Target, a bacterial AraC-family transcriptional regulator (possibly a single domain of it): MNKIAKAITGNTVKSFIDNFVILEIKRQLAISDISIKELTYLMGFEEPTNFVKYFKKHTSHSPSQFRKILKK

Starting nanobody binder, numbered sequentially along the chain: QLQLVESGGGLVQPGGSLRLSCEASGSISRFYLMAWYRQAPGKQRELVAWITRLGTTYYADSVKGRFTISRDNAKNTVYLQMNSLRPEDTAIYYCAASEFVGPDRETHWGKGTPVTVSS

This is the structural model for those sequences.
Amino acid sequence: MNKIAKAITGNTVKSFIDNFVILEIKRQLAISDISIKELTYLMGFEEPTNFVKYFKKHTSHSPSQFRKILKK
Amino acid sequence: QLQLVESGGGLVQPGGSLRLSCEASGSISRFYLMAWYRQAPGKQRELVAWITRLGTTYYADSVKGRFTISRDNAKNTVYLQMNSLRPEDTAIYYCAASEFVGPDRETHWGKGTPVTVSS
């Protein structure tokens, strides 16, 4: 059975959304100098503290640290 | 409180088209993610498509190339254009909205609009 053809349901949806959101945050950090505060609200987070915790949980870096890595 | 009302469902023959609408009682610009889900009898609710505040879209493999999601923030409405409909697309279609995607994520659901694809 082809895994790519499987419907996205339940807990798989949460994981899929998380992966998508993390990739989009990384893309925004790479393509522009948008402030962390602005990116917080753009990406649908209530406040910067929640955004930073979320990004660290999923990537082990703060958004600022991640952006510095990209500029190497 | 946010209310999401779906419309546009109905009975259609295979190969036909329908356009679903989801109208919100408040501004949809505050929502990062707007999505369509569907649930057929006896099956789990499954993701069909979403669109982000940035306009980035996702489609389930089963509908890619046949369905198109769009949002009109001025009309507080999200659309699902469904072309080349098949019997397996028969389901109740639900609109969903998520303001926050991190730890505070909460999904608001519409009541659904039934779609039947049958000869």
């Amino acid at each position: 059975m082809n895994k790519i053809a499987k419907a996205i349901t339940g807990n798989t949806v949460k994981s899929f959304i998380d992966n998508f959101v993390i990739l989009e945050i990384k893309r925004q950090l790479a393509i522009s100098d948008i402030s962390i505060k602005e990116l917080t609200y753009l990406m649908g987070f209530e406040e910067p503290t929640n955004f930073v915790k979320y990004f660290k949980k999923h990537t082990s870096h703060s958004p600022s640290q991640f952006r510095k890595i990209l500029k190497k | 409180q946010l209310q999401l009302v779906e419309s546009g469902g109905g009975l259609v023959q295979p190969g036909g088209s329908l356009r679903l609408s989801c109208e919100a009682s408040g501004s949809i610009s505050r929502f990062y993610l707007m999505a369509w889900y569907r649930q057929a009898p006896g099956k789990q609710r499954e993701l069909v498509a979403w669109i982000t505040r940035l306009g980035t879209t996702y489609y389930a493999d089963s509908v890619k190339g046949r369905f198109t999601i769009s949002r009109d923030n001025a009309k507080n409405t999200v659309y699902l254009q469904m072309n080349s409909l098949r019997p397996e697309d028969t389901a109740i279609y639900y609109c969903a909205a998520s303001e926050f995607v991190g730890p505070d994520r909460e999904t608001h659901w519409g009541k659904g609009t039934p779609v039947t694809v049958s000869s």

Nothing was measured experimentally; all structures and effects on binding are model predictions.

## Variant 1: position 32

The change p.Tyr32His replaced a CDR1 tyrosine that lay against target Met43 and Gly44. It was predicted to be deleterious, and the starting design remained the running best. No reliable pose emerged, so the cause was uncertain, although the smaller, more polar histidine may have covered this surface less well.

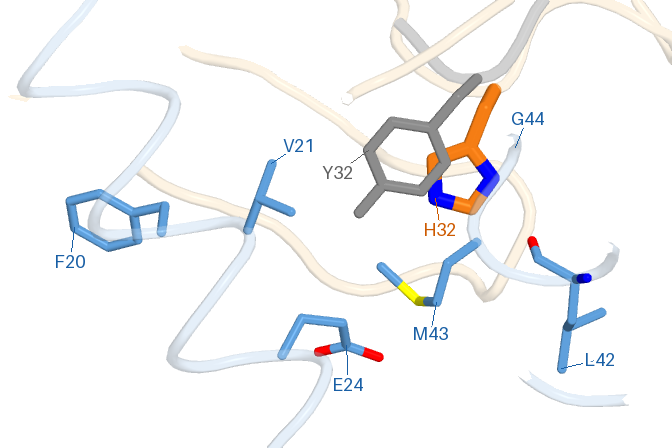
The p.Tyr32His site is shown with the old side chain in gray, the new one in orange and target residues, including Met43 and Gly44, in blue. In every panel, a dashed line is a polar contact in that particular model; the text counts only contacts that most of the models share.

## Variant 2: positions 56, 57 and 104

This variant combined p.Thr56Ser and p.Thr57Ile in CDR2 with p.Asp104Glu in CDR3. Binder Thr56 had touched target Phe20, Thr57 had made no stable contact, and Asp104 had sat near the like-charged target Glu46. Predicted affinity was much higher, and all three changes entered the running best.

In a shifted pose, Ser56 kept the contact with target Phe20 and hydrogen-bonded to target Glu24, which binder Tyr32 now also engaged. Glu104 formed a salt bridge with target Lys57, while Ile57 had no steady partner. Relief of repulsion and better hydrogen bonding were plausible contributors, but no single change could be credited.

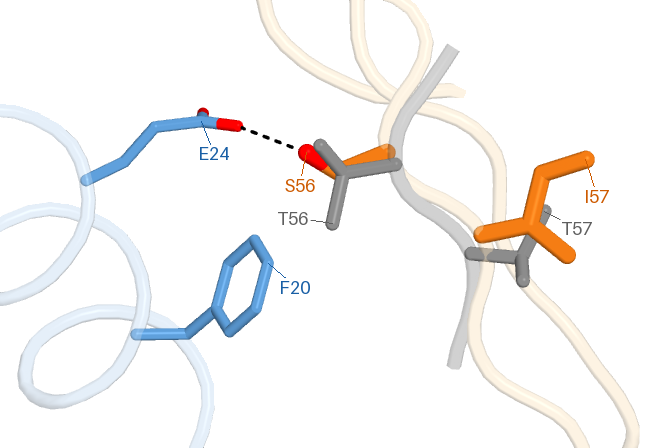
The p.Thr56Ser and p.Thr57Ile sites are shown with target Phe20 and Glu24.

## Variant 3: positions 56, 103 and 104

Two reversions, p.Ser56Thr and p.Glu104Asp, accompanied p.Pro103Gly. Ser56 had contacted target Phe20 and Glu24, Pro103 target Asn50 and Lys53, and Glu104 target Lys57. The combination was predicted to be neutral and was not kept.

Thr56 lacked the hydrogen bond to target Glu24, but both Asp104 and the Gly103 backbone engaged target Lys57. Losses and gains may have balanced, or the reverted residues may have mattered little.

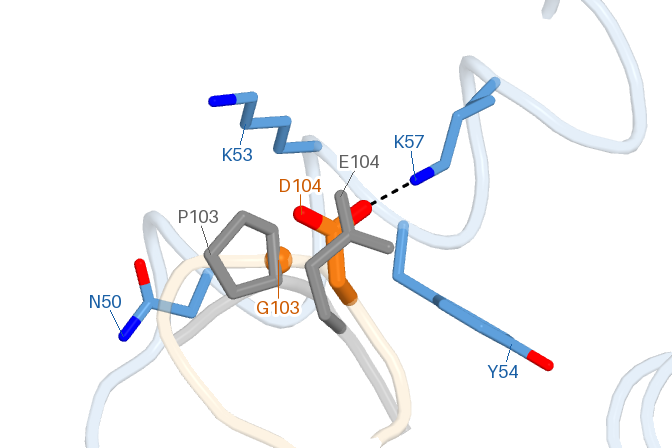
The changes p.Pro103Gly and p.Glu104Asp appear beside target Asn50, Lys53 and Lys57.

## Variant 4: position 58

In CDR2, p.Tyr58Leu removed a ring that rested on target Phe16. The variant greatly underperformed the running best in silico. Leu58 reached target Phe16 and Phe20, but binder Arg53 and Leu54 lost contact with target Met43. The aromatic ring may have positioned CDR2 in a way that a shorter, branched side chain could not.

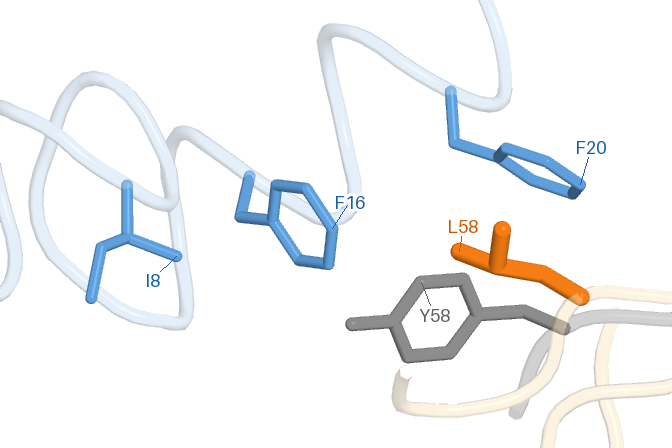
Target Ile8, Phe16 and Phe20 are drawn around p.Tyr58Leu.

## Variant 5: positions 52, 53 and 56

The changes p.Thr52Trp, p.Arg53Val and p.Ser56Lys all fell in CDR2. Thr52 and Ser56 had touched target Phe20, with Ser56 also bonding to target Glu24, and Arg53 had hydrogen-bonded to the backbone of target Tyr41 and Leu42. The set was computed to be highly unfavorable. The binder could not be placed with confidence, so crowding by the larger residues and loss of the arginine bonds remained conjectures.

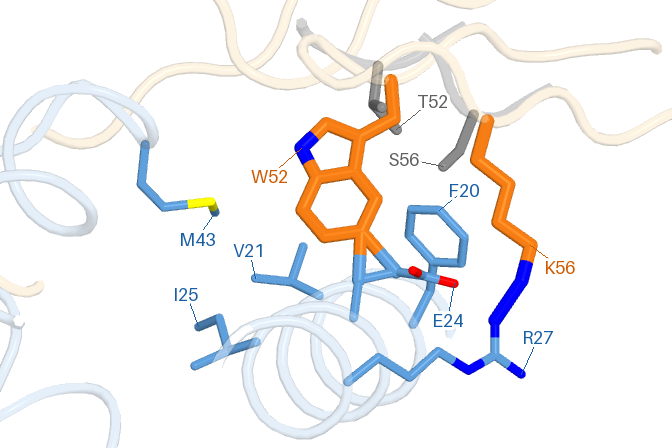
The p.Thr52Trp and p.Ser56Lys sites are shown near target Phe20, Glu24 and Arg27.

## Variant 6: position 102

With p.Gly102Glu, a side chain was added where CDR3 had only grazed target Phe45 and Asn50. Predicted affinity was much lower. Glu102 lay against target Phe45 and Tyr54, but the pose moved and binder Tyr32 lost its hydrogen bond to target Glu24. A carboxylate probably suited this aromatic surface poorly, and the loop may also have needed glycine's flexibility.

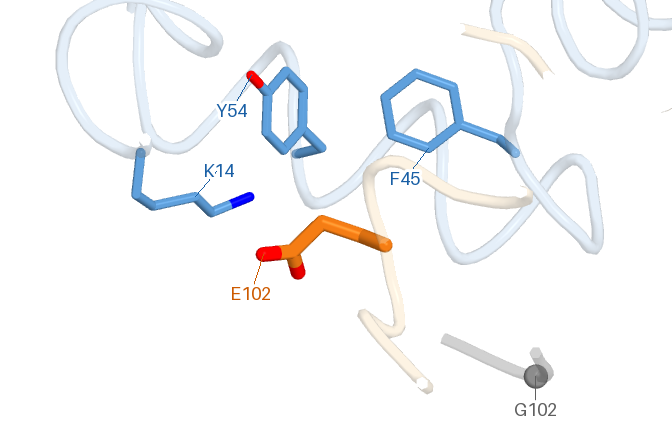
The change p.Gly102Glu is shown with target Lys14, Phe45 and Tyr54, with the old binder overlaid on the new pose.

## Variant 7: position 105

The change p.Arg105Ser shortened a CDR3 residue that had formed a salt bridge with target Asp18, a hydrogen bond to the target Lys14 backbone and a contact with target Ile17. It was expected to hurt binding severely. Ser105 made no lasting contact, and the pose shifted. Arginine's combination of reach and positive charge appeared to anchor the loop on this target helix.

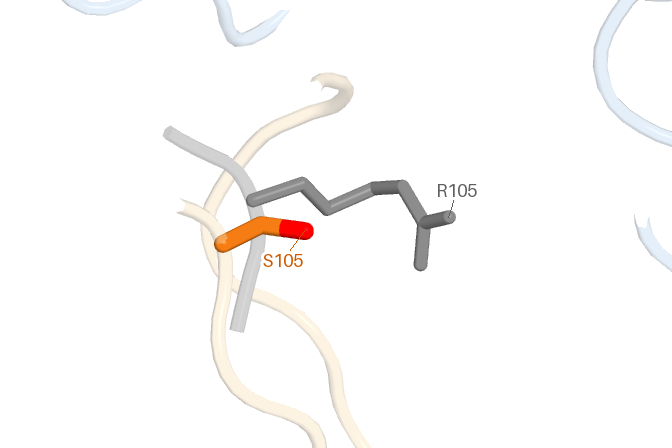
The p.Arg105Ser site is shown with the old binder overlaid on the new pose and no target residue near enough to draw.

## Variant 8: position 103

In p.Pro103Asp, aspartate replaced the proline lying against target Asn50 and Lys53. The change was predicted to be beneficial and joined the running best.

Asp103 preserved those contacts and added a salt bridge and a backbone hydrogen bond to target Lys57. Binder framework residues Gln44 and Glu46 also regained their starting contacts with target Thr9 and Ala7, respectively. The negative charge likely complemented the lysines on this target helix.

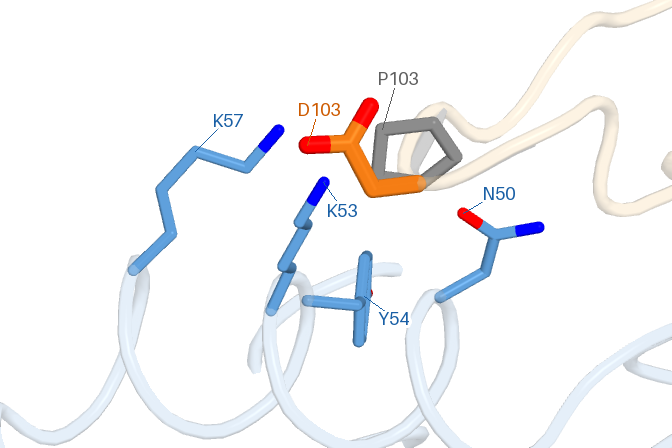
Target Asn50, Lys53, Tyr54 and Lys57 are drawn around p.Pro103Asp.

## Variant 9: position 53

The change p.Arg53Phe removed the arginine that bonded to the backbone of target Tyr41 and Leu42 and lay along target Leu42, Met43 and Gly44. It was computed to be strongly unfavorable. Phe53 touched only target Leu42, and binder Tyr32 and Thr52 lost hydrogen bonds to target Glu24. Backbone carbonyls near a helix end are often available to hydrogen-bond donors, which may explain why phenylalanine was a poor substitute.

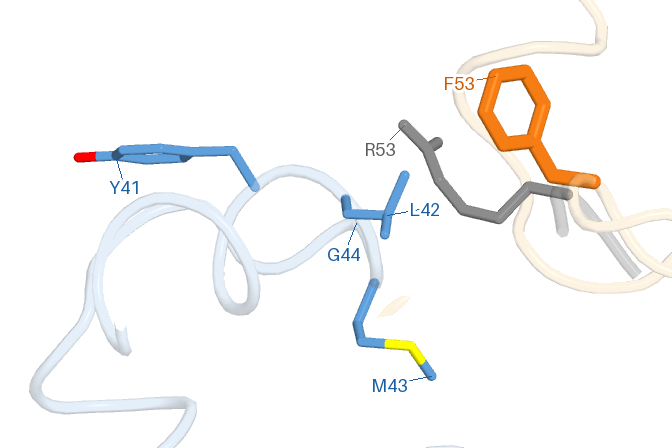
The p.Arg53Phe site is shown with target Tyr41, Leu42, Met43 and Gly44.

## Variant 10: position 98

The CDR3 serine altered by p.Ser98Asp had no consistent contact with the target. This variant outperformed the running best in silico and replaced it. Asp98 merely brushed target Ile17, so the contacts did not explain the gain. An effect on loop conformation or local electrostatics was possible.

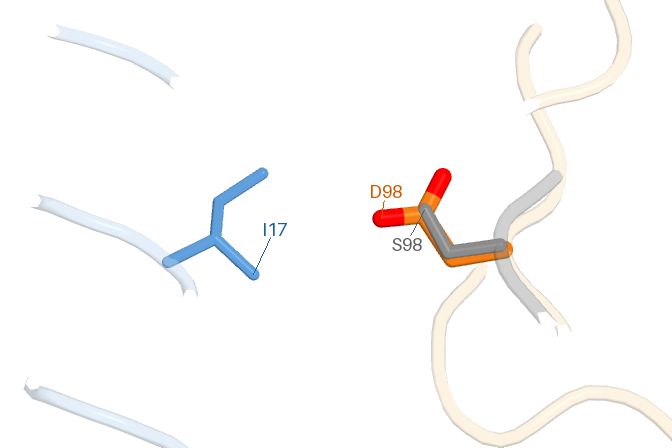
The change p.Ser98Asp appears beside target Ile17.

## Variant 11: position 104

Here p.Glu104Asp was made alone, shortening a side chain that formed a salt bridge with target Lys57. Predicted affinity was essentially unchanged, and Glu104 was retained. Asp104 had no stable target partner, suggesting that this bridge was dispensable, perhaps because binder Asp103 already paired with the same lysine.

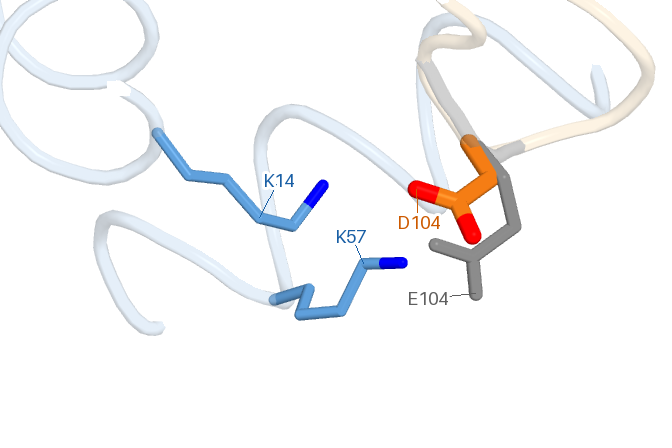
The p.Glu104Asp site is shown with target Lys14 and Lys57.

## Variant 12: positions 52, 103 and 104

This variant carried p.Thr52Ser, p.Asp103Leu and p.Glu104Asp. Thr52 had contacted target Phe20 and hydrogen-bonded to target Glu24, while both acidic residues had paired with target Lys57. Together the changes were predicted to be highly deleterious.

Ser52 retained only target Phe20, and although Leu103 still touched target Asn50 and Lys53, neither it nor Asp104 engaged target Lys57. Because p.Glu104Asp alone had been neutral, the other changes or their combination with it were the likelier cause.

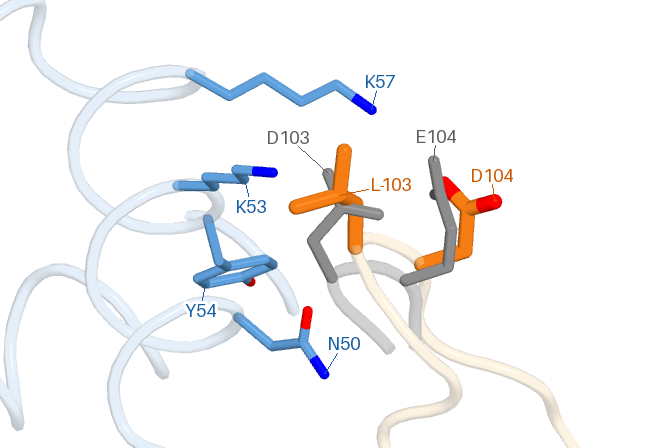
The changes p.Asp103Leu and p.Glu104Asp appear with target Asn50, Lys53 and Lys57.

## Variant 13: position 32

The tyrosine replaced in p.Tyr32Lys by now lay against target Val21, Glu24 and Met43 and hydrogen-bonded to that glutamate. The variant underperformed by a wide margin in silico. Lys32 only skimmed target Met43 and Gly44 and formed no salt bridge with target Glu24. A nearby opposite charge apparently could not replace a ring that offered both nonpolar surface and a hydroxyl.

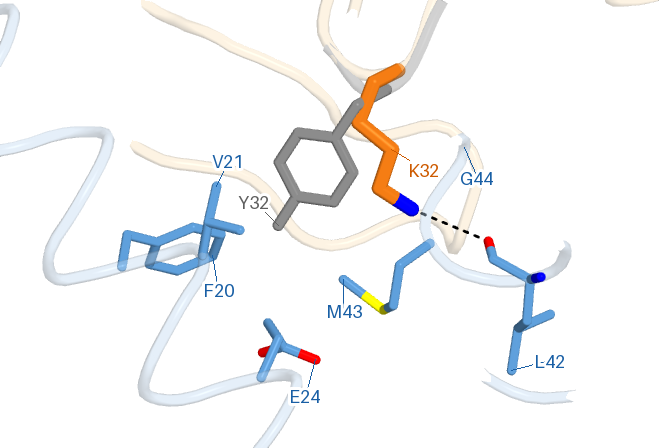
Target Val21, Glu24, Met43 and Gly44 are drawn around p.Tyr32Lys.

## Variant 14: position 98

The change p.Asp98Glu lengthened a residue in marginal contact with target Ile17. It was expected to hurt binding. Glu98 made the same faint contact, but binder Tyr32 and Thr52 lost their hydrogen bonds to target Glu24. Since aspartate was favored over both serine and glutamate, side-chain length seemed to matter alongside charge, probably indirectly.

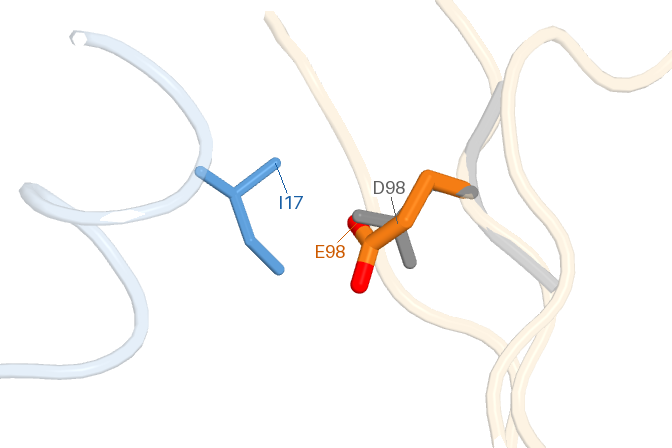
The p.Asp98Glu site is shown with target Ile17.

## Variant 15: position 105

With p.Arg105Tyr, a ring replaced the arginine that engaged target Lys14, Ile17 and Asp18. Predicted affinity fell far below that of the running best. Tyr105 kept the bond to the target Lys14 backbone and touched target Ile17 and Asp18, but could not form the salt bridge. Taken with the serine variant, this pointed to positive charge as an important property here.

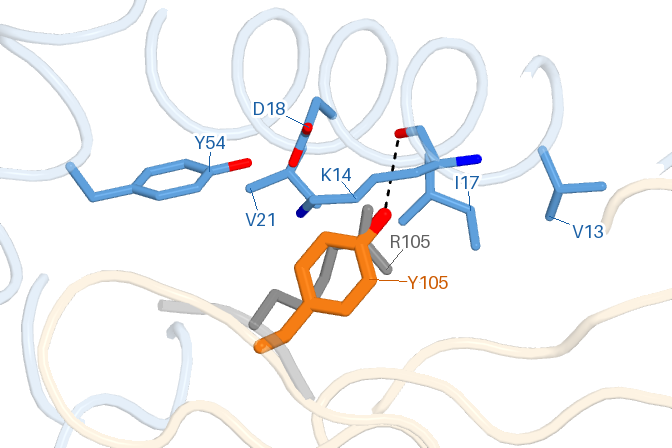
Target Lys14, Ile17 and Asp18 are drawn near p.Arg105Tyr.

## Variant 16: positions 32, 53 and 58

The changes p.Tyr32His, p.Arg53Gln and p.Tyr58Ile were combined. Tyr32 had contacted target Val21, Glu24 and Met43, Arg53 the target segment from Tyr41 to Gly44, and Tyr58 target Phe16. The result was computed to be very unfavorable.

His32 kept only target Met43, Gln53 scarcely reached target Leu42, and Ile58 met target Phe20 instead of Phe16. Each position had been sensitive to a single change, so the losses may have accumulated.

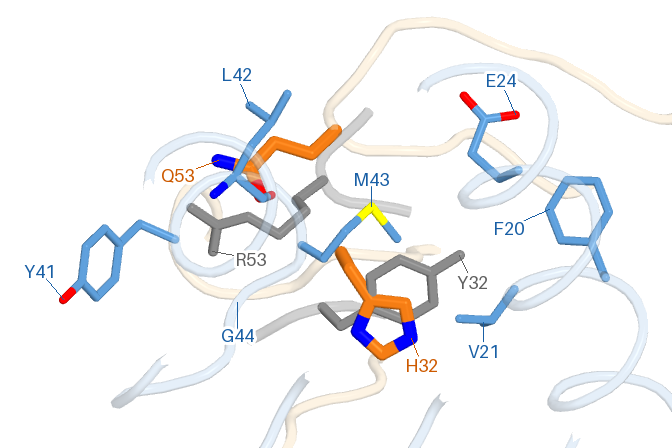
The p.Tyr32His and p.Arg53Gln sites are shown with target Val21, Glu24, Leu42 and Met43.

## Variant 17: positions 50, 102 and 105

This variant introduced p.Trp50Tyr, p.Gly102Leu and p.Arg105Tyr. Trp50 had covered target Phe16, Ile17 and Phe20, Gly102 had lightly touched target Phe45 and Asn50, and Arg105 had paired with target Asp18. The changes were predicted to be severely deleterious, and no dependable pose was obtained. Because p.Arg105Tyr was already highly unfavorable alone, the effects of the other two could not be determined.

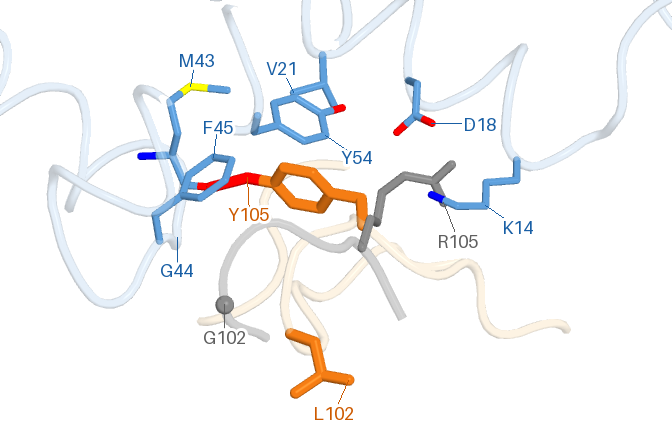
The changes p.Arg105Tyr and p.Gly102Leu appear with target Lys14, Asp18, Phe45 and Tyr54.

## Resulting design

Variant 10 was the best overall and far outperformed the starting design in silico, with a confidently modelled interface. It carried p.Thr56Ser, p.Thr57Ile, p.Ser98Asp, p.Pro103Asp and p.Asp104Glu.

Its sequence was: QLQLVESGGGLVQPGGSLRLSCEASGSISRFYLMAWYRQAPGKQRELVAWITRLGSIYYADSVKGRFTISRDNAKNTVYLQMNSLRPEDTAIYYCAADEFVGDERETHWGKGTPVTVSS

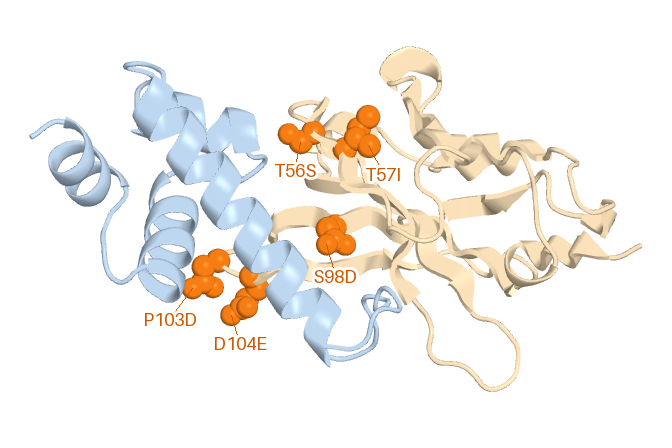
The whole complex is shown with the target in pale blue, the binder in pale orange and side chains that differ from the start as orange spheres.

## What the predictions favored

The predictions favored aromatic binder residues over the target's nonpolar helical surface: Tyr58 on target Phe16, and Tyr32 on target Val21 and Met43. Binder Trp50 covered target Phe16, Ile17 and Phe20, although it was never changed alone. Binder Tyr32, Thr52 and Ser56 supplied hydroxyls to target Glu24. Contacts from binder Leu54, Phe100 and the framework, including the backbone pairing of Leu47 with target Ile8, went untested.

Charge was favored where it matched the local surface: binder Arg105 at target Asp18, Arg53 at the backbone of target Tyr41 and Leu42, and Asp103 at target Lys57. With Asp103 present, either acidic residue served at binder position 104. Aspartate was preferred at position 98 for reasons the contacts left unclear.

The predictions argued against replacing binder Arg53 or Arg105 with uncharged residues, trading Tyr32 for histidine or lysine, making position 58 aliphatic, or lengthening Asp98. They also favored leaving binder Gly102 small, since added contact there came with much lower predicted affinity.